User: How does this nanobody sit on its target, a two-component system response regulator from Bacteroidota?

Target: MEILVIDDKQSLSELVAQFLGQSYQVTTKENGLEALTWLQKGNLPDLIITDLEMPEMDGFVFIEKVKGSGLFSDIPIIVLSCRESSADRIKCLKLGAQDYMVKPFNPEELLIRVDKLIMQ

Starting design: QVQLQESGGGLVQAGGSLRLSCAASGFTSSIQIMGWYRQAPGKEREFVAAIFWDGTIFYADSVKGRFTISRDNAKNTVYLQMNSLKPEDTAVYYCAALYREGGREPEYWGQGTQVTVSS

A model of the two together, with the target as the first chain:
Amino acid sequence: MEILVIDDKQSLSELVAQFLGQSYQVTTKENGLEALTWLQKGNLPDLIITDLEMPEMDGFVFIEKVKGSGLFSDIPIIVLSCRESSADRIKCLKLGAQDYMVKPFNPEELLIRVDKLIMQ
Amino acid sequence: QVQLQESGGGLVQAGGSLRLSCAASGFTSSIQIMGWYRQAPGKEREFVAAIFWDGTIFYADSVKGRFTISRDNAKNTVYLQMNSLKPEDTAVYYCAALYREGGREPEYWGQGTQVTVSS
Repeated sequence: MEILVIDDKQSLSELVAQFLGQSYQVTTKENGLEALTWLQKGNLPDLIITDLEMPEMDGFVFIEKVKGSGLFSDIPIIVLSCRESSADRIKCLKLGAQDYMVKPFNPEELLIRVDKLIMQ
Repeated sequence: QVQLQESGGGLVQAGGSLRLSCAASGFTSSIQIMGWYRQAPGKEREFVAAIFWDGTIFYADSVKGRFTISRDNAKNTVYLQMNSLKPEDTAVYYCAALYREGGREPEYWGQGTQVTVSS
């Protein structure tokens, strides 16, 4: 089982990759464009965790492109973001994200949410 | 201006101990996560330990039981007590802090401190 983590904050992505890496294979990318390029090379993760505010391609655009693709649209997406507004949460859910967590977060809670979505 | 200053590195014999410190200064908002990362020559940087704003602590499996992270909130300083050191622990140790500042999440890294464990 493989997870794609997209976040331009390397300390966070490395921590998340180490924590989830105890149970899953983890690939990290620094923005939506690098993540899309990786997917288009034929890599299909079982779950995606994405930030919203990223350089090159932000998380809103990334979610829209993934969920609009016939090949990638079934991959569950958890948003992990410092954006707290109900409007942002609703926008992500309408774009097709399966879950939304606000930073700061507990990595144990993140694992629980990952496990639930992968097992569906 | 936010700055992270690591200290406490050095040369130590296998089985020995070192205590690293990372003092954070210059921030205007609360720290969300502070942590320690390390990079050995020719290897990728790896996570070592972190402490979250709510006191939650995580360790890499390779250091559990040997390393202890702690925090002095009054000084905005985190410590890494490293016991039972092995030659495999030889690396540059970096402190990193992730803040919350309005709708932004700035990240800062220290310059690193060398830890060398000899047999």

Expert: The structures and binding effects described here, however plausible, are computed rather than measured. Numbering is sequential along each chain.

The binder's framework residues Tyr37, Arg45, Phe47 and Trp109 lie along the target helix beginning at Gln10. CDR1 and CDR2 cover target Pro104, Pro107, Leu15 and Phe19. CDR3 reaches the start of that helix and the target's charged loop residues Lys9, Glu84 and Lys103.

User: Does A96L/R104Q make the association less stable?

Expert: Yes, it is predicted to be far less stable. In CDR3, Ala96 only grazes target Ser11, and Arg104 target Cys82. The candidate has no reliable pose, and neither substitution can be singled out.

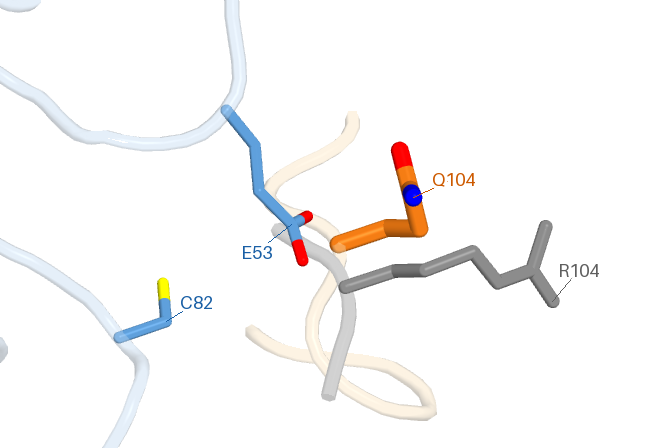
R104Q near target Glu53 and Cys82, with the old side chain gray, the new one orange and target residues blue. Here and below, any dashes link polar atoms that lie close in one sampled model; a bond that most other predictions lack is treated as absent in the text.

User: Is Y59H/E107Y likely to hurt the interaction?

Expert: Yes, the predicted harm is large. Binder Tyr59 merely brushes target Gln22, but Glu107 in CDR3 rests against target Lys9 and hydrogen-bonds to the target's Ser11 side chain and Gln10 and Ser11 backbone. Tyrosine may forfeit those bonds, though its placement is uncertain.

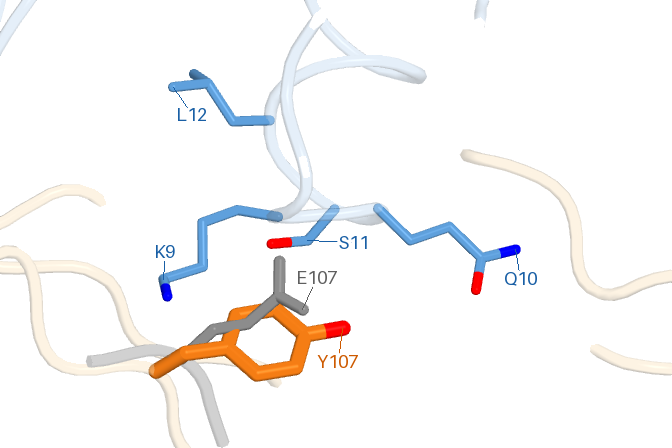
E107Y beside target Lys9, Gln10 and Ser11.

User: Does E107Q render the binder less effective?

Expert: Yes, it is predicted to be less effective, with no dependable pose. Glutamine keeps glutamate's size but lacks its charge, suggesting that the exposed backbone NH groups at the start of the target helix prefer a carboxylate.

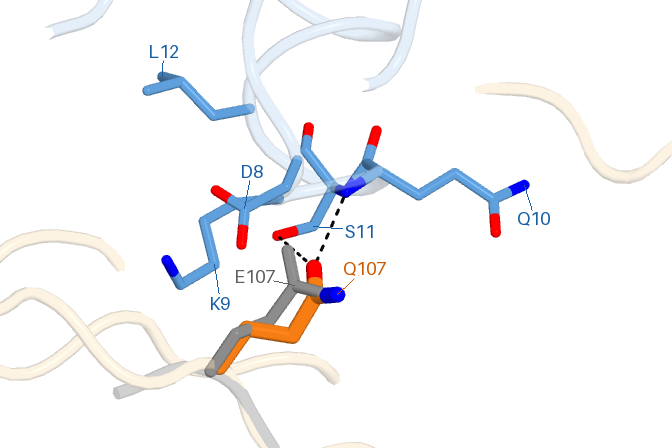
E107Q beside target Asp8 through Leu12.

User: Does F52H/Y59T destabilize the complex?

Expert: Yes, modelled stability falls. Phe52 in CDR2 lies against target Leu15 and Pro107, a nonpolar patch that may suit histidine poorly. The pose is unresolved, however, and Y59T could contribute.

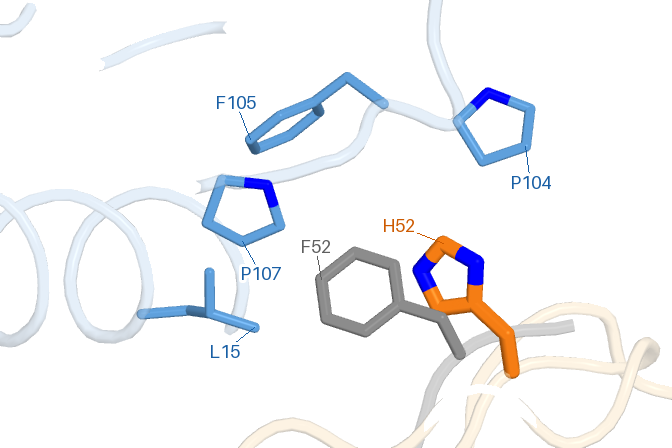
F52H near target Leu15 and Pro107.

User: Would E107L hurt the interaction?

Expert: Yes, it is expected to hurt greatly. No clear pose emerges, but leucine's side chain cannot make glutamate's hydrogen bonds to target Gln10 and Ser11.

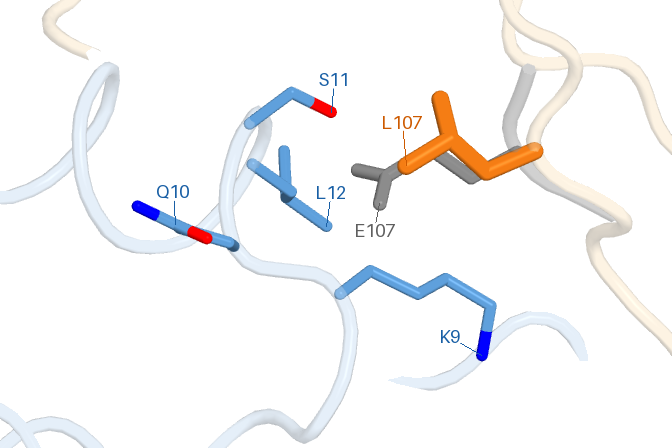
E107L beside target Gln10 and Ser11.

User: Is the binder less effective with F58L/E105D?

Expert: No, predicted binding is about the same. Binder Leu58 keeps target Phe19 and Pro107 and trades Glu108 for Leu15. Binder Asp105 adds a salt bridge to target Lys9 alongside that to Lys103. CDR2 gains other contacts, but binder Arg45 loses target Gln10 and Glu14, perhaps offsetting the gains.

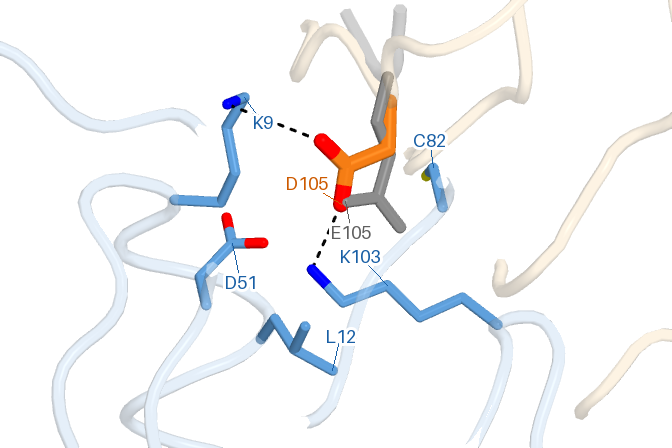
E105D among target Lys9, Asp51 and Lys103.

User: Does A50I make the association less stable?

Expert: No, computed stability is about the same. In CDR2, isoleucine presses against target Leu15, which alanine hardly reaches, while binder Ala60 loses target Gln18. The extra bulk seems tolerated without benefit.

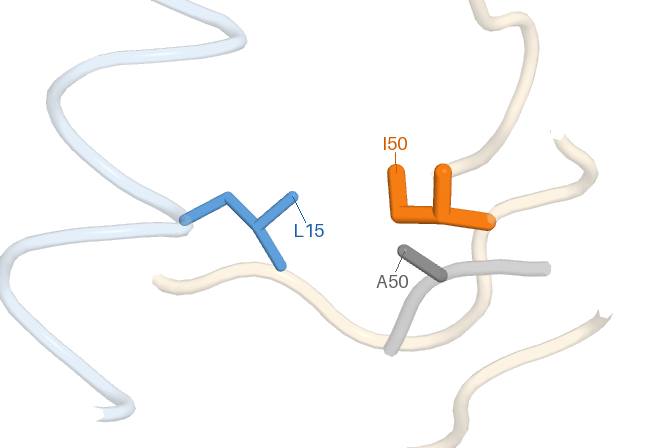
A50I beside target Leu15.

User: Is G103R/E107Y likely to hurt?

Expert: Yes, predicted binding is much weaker, without a trustworthy pose. Binder Gly103 only skims target Glu53 and Cys82. Losing binder Glu107's hydrogen bonds could explain the drop, though the arginine's effect is not isolated.

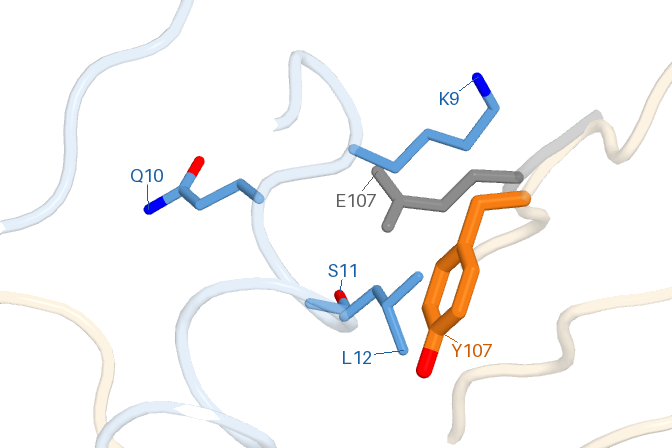
E107Y near target Lys9 through Leu12.

User: Does L98V/E107V render the binder less effective?

Expert: Yes, far less effective in the prediction, with its placement unsettled. Leu98 in CDR3 originally touches target Lys9 and Leu12. Shortening it may matter, but the missing glutamate is again a plausible cause.

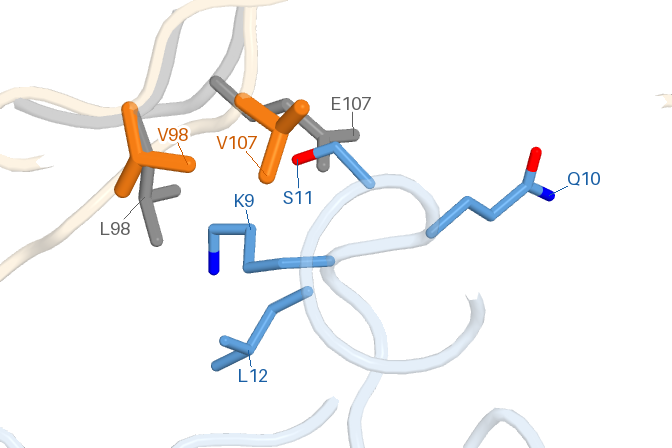
L98V/E107V laid onto the earlier design's pose, near target Lys9 through Leu12.

User: Does E107H destabilize the association?

Expert: Yes, predicted stability drops sharply, and no firm pose remains. Histidine can hydrogen-bond, so polarity alone appears insufficient at target Gln10 and Ser11.

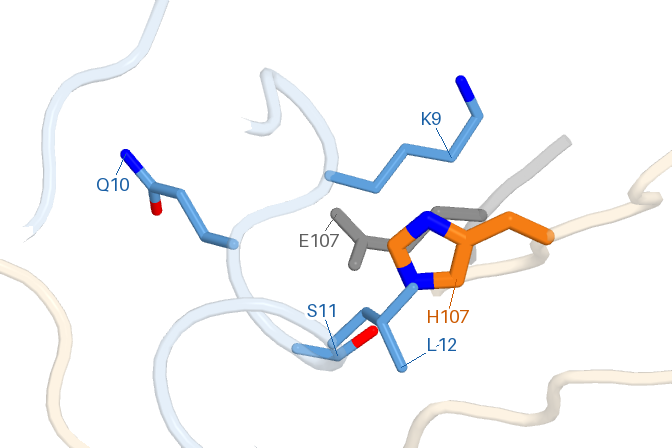
E107H beside target Gln10 and Ser11.

User: Would A96Y hurt the interaction?

Expert: Yes, a large loss is predicted. Binder Ala96 just reaches target Ser11, and both leucine and tyrosine may crowd that spot, although neither candidate gives a pose that confirms it. The starting design remains the best design so far.

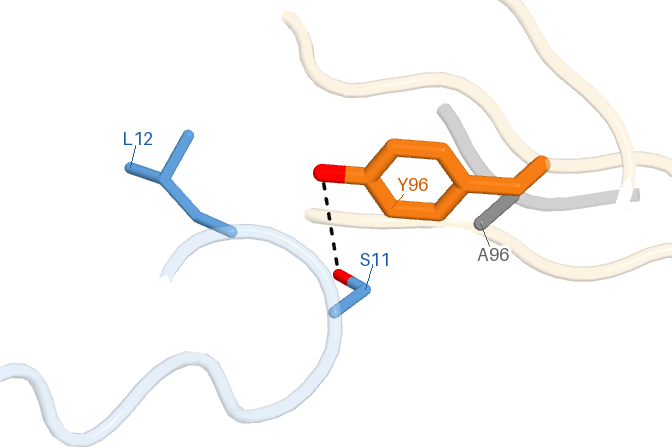
A96Y near target Ser11 and Leu12.

User: Is the binder less effective with W53S/Y99V?

Expert: No, it is predicted to be more effective, and both substitutions carry forward. In CDR2, Trp53 leans on target Pro104, which serine scarcely reaches. Binder position 99 has no lasting target contact before or after. The contacts do not explain the gain.

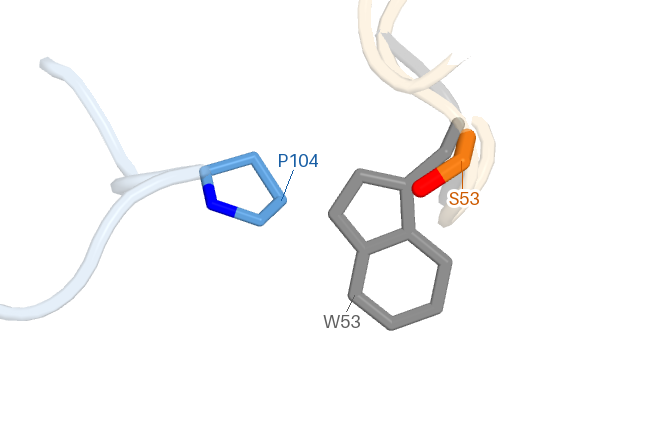
W53S beside target Pro104.

User: Does Q32I/G102P make the association less stable?

Expert: No, modelled stability roughly matches the best design so far, which is retained. In CDR1, Ile32 keeps glutamine's contact with target Pro104 and adds target Lys103. In CDR3, Pro102 gives up glycine's faint touch on target Cys82.

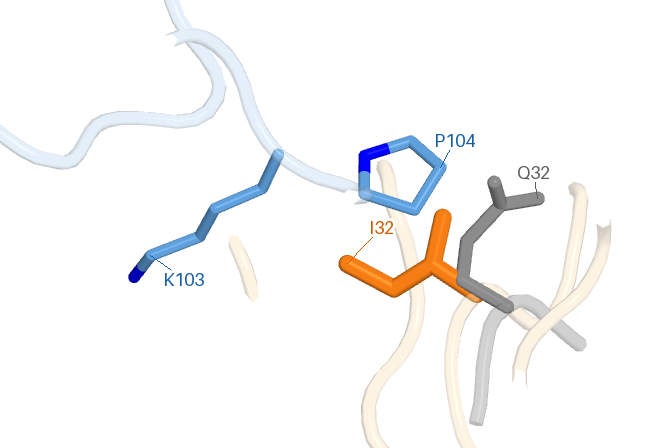
Q32I beside target Lys103 and Pro104.

User: Is Q32F/L98M likely to hurt the interaction?

Expert: Yes, the predicted loss is large. Yet binder Phe32 keeps target Pro104 and adds Lys103, while binder Met98 retains target Lys9 and Leu12. These contacts leave the loss unexplained, and either substitution could be responsible.

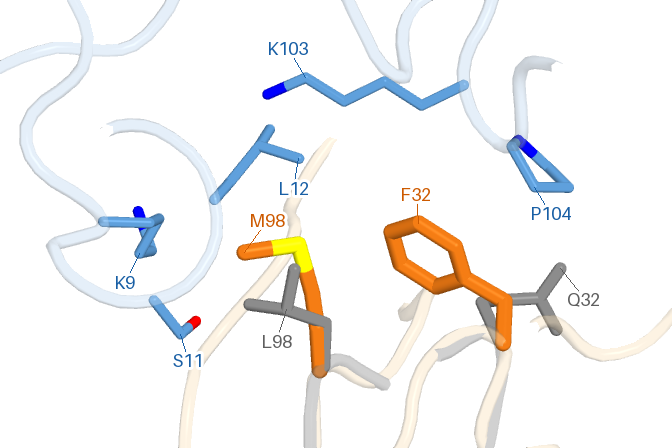
Q32F/L98M near target Lys9, Leu12, Lys103 and Pro104.

User: Does Q32V/L98Y render the binder less effective?

Expert: Yes, weaker binding is expected. Binder Val32 still meets target Pro104, but Tyr98 holds only target Leu12 and loses Lys9. The ring may fit there less well than leucine.

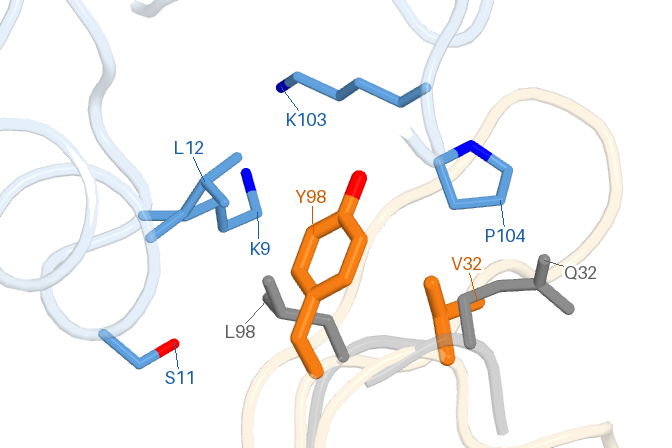
Q32V/L98Y near target Lys9, Leu12 and Pro104.

User: Does F58M/L98V destabilize the complex?

Expert: No, predicted stability is about the same, and neither substitution is kept. Binder Phe58 now touches just target Phe19, and methionine adds target Leu15 and Pro107. Binder Val98 preserves contact with target Lys9 and Leu12, which points toward E107V as the problem in the earlier pairing.

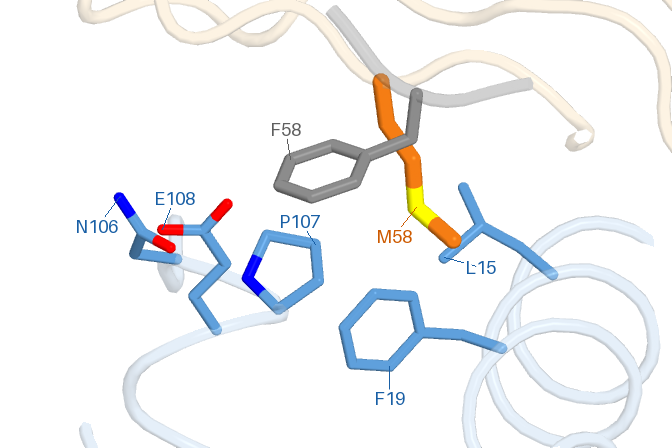
F58M among target Leu15, Phe19 and Pro107.

User: Would L98Y alone hurt the interaction?

Expert: Yes, it is predicted to hurt. Tyrosine keeps target Leu12 but exchanges target Lys9 for Lys103. With the substitution isolated, an aliphatic side chain looks better suited here than a broad ring.

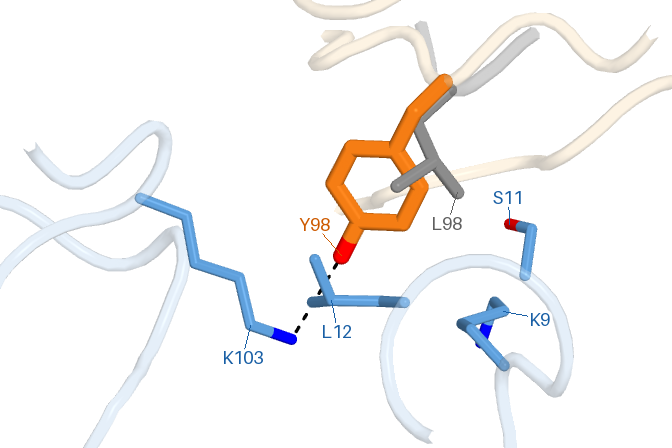
L98Y among target Lys9, Leu12 and Lys103.

User: Is the binder less effective with Q32L/M34V?

Expert: No, computed binding improves, making this the best design so far. In CDR1, Leu32 touches target Pro104 as glutamine does, while position 34 has no persistent target contact either way. Binder Glu105 gains a salt bridge to target Lys9. Leucine may better match the nonpolar proline ring, or valine may adjust the loop, but the credit cannot be assigned.

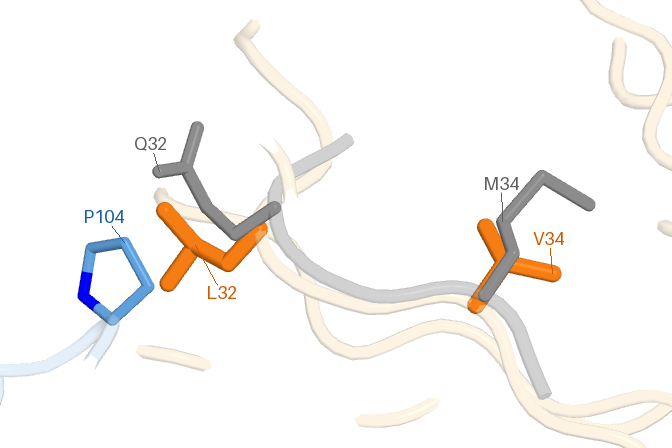
Q32L/M34V with target Pro104.

User: Does E105D alone make the association less stable?

Expert: No, it is predicted to become more stable, and the substitution is kept. Like glutamate, this CDR3 aspartate forms salt bridges to target Lys9 and Lys103 while sitting near the like-charged target Asp7 and Asp51. The shorter side chain may fit better among these charges, though the similar contacts do not establish that. Its earlier neutral pairing with F58L suggests that the benefit depends on context.

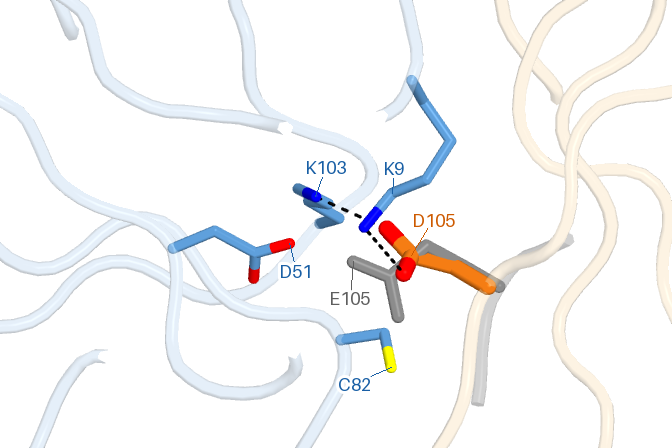
E105D among target Lys9, Asp51, Cys82 and Lys103.

User: Which design ranks best overall?

Expert: The candidate carrying Q32L/M34V/W53S/Y99V/E105D, which is predicted to bind far better than the start and has a confidently modelled interface.

Final design: QVQLQESGGGLVQAGGSLRLSCAASGFTSSILIVGWYRQAPGKEREFVAAIFSDGTIFYADSVKGRFTISRDNAKNTVYLQMNSLKPEDTAVYYCAALVREGGRDPEYWGQGTQVTVSS

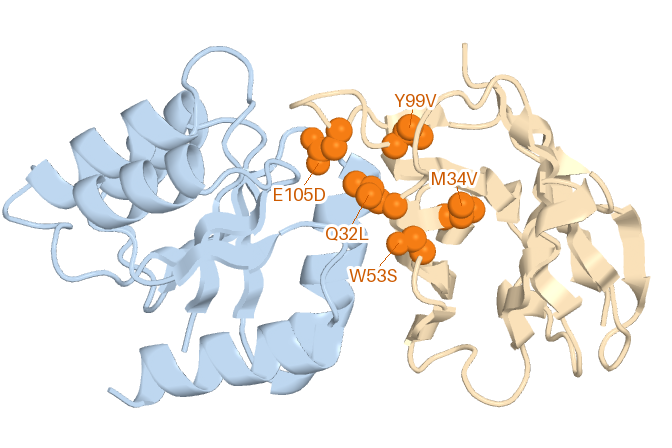
The final complex, with the target pale blue, the binder pale orange and side chains that differ from the start as orange spheres.

User: What does this target want from a binder?

Expert: The predictions favor two acidic anchors in CDR3: Glu107 capping the target helix at Gln10 and Ser11, and Asp105 between target Lys9 and Lys103. Binder Arg100, Arg104 and Arg45 pair with target Glu84, Glu53 and Glu14, respectively.

Around these charges, they favor nonpolar contact: binder Leu32 on target Pro104, aliphatic Leu98 against target Lys9, and Phe47 and Phe52 around target Leu15. Binder position 58, facing target Phe19, appears to accept several hydrophobic side chains, and position 53 needs no large ring, at least alongside Val99.

On the binder, they argue against replacing Glu107, adding bulk at position 96 or placing tyrosine at 98. F52H/Y59T and Q32F/L98M are also disfavored, though only as pairs, and extra contacts alone do not ensure better predicted binding.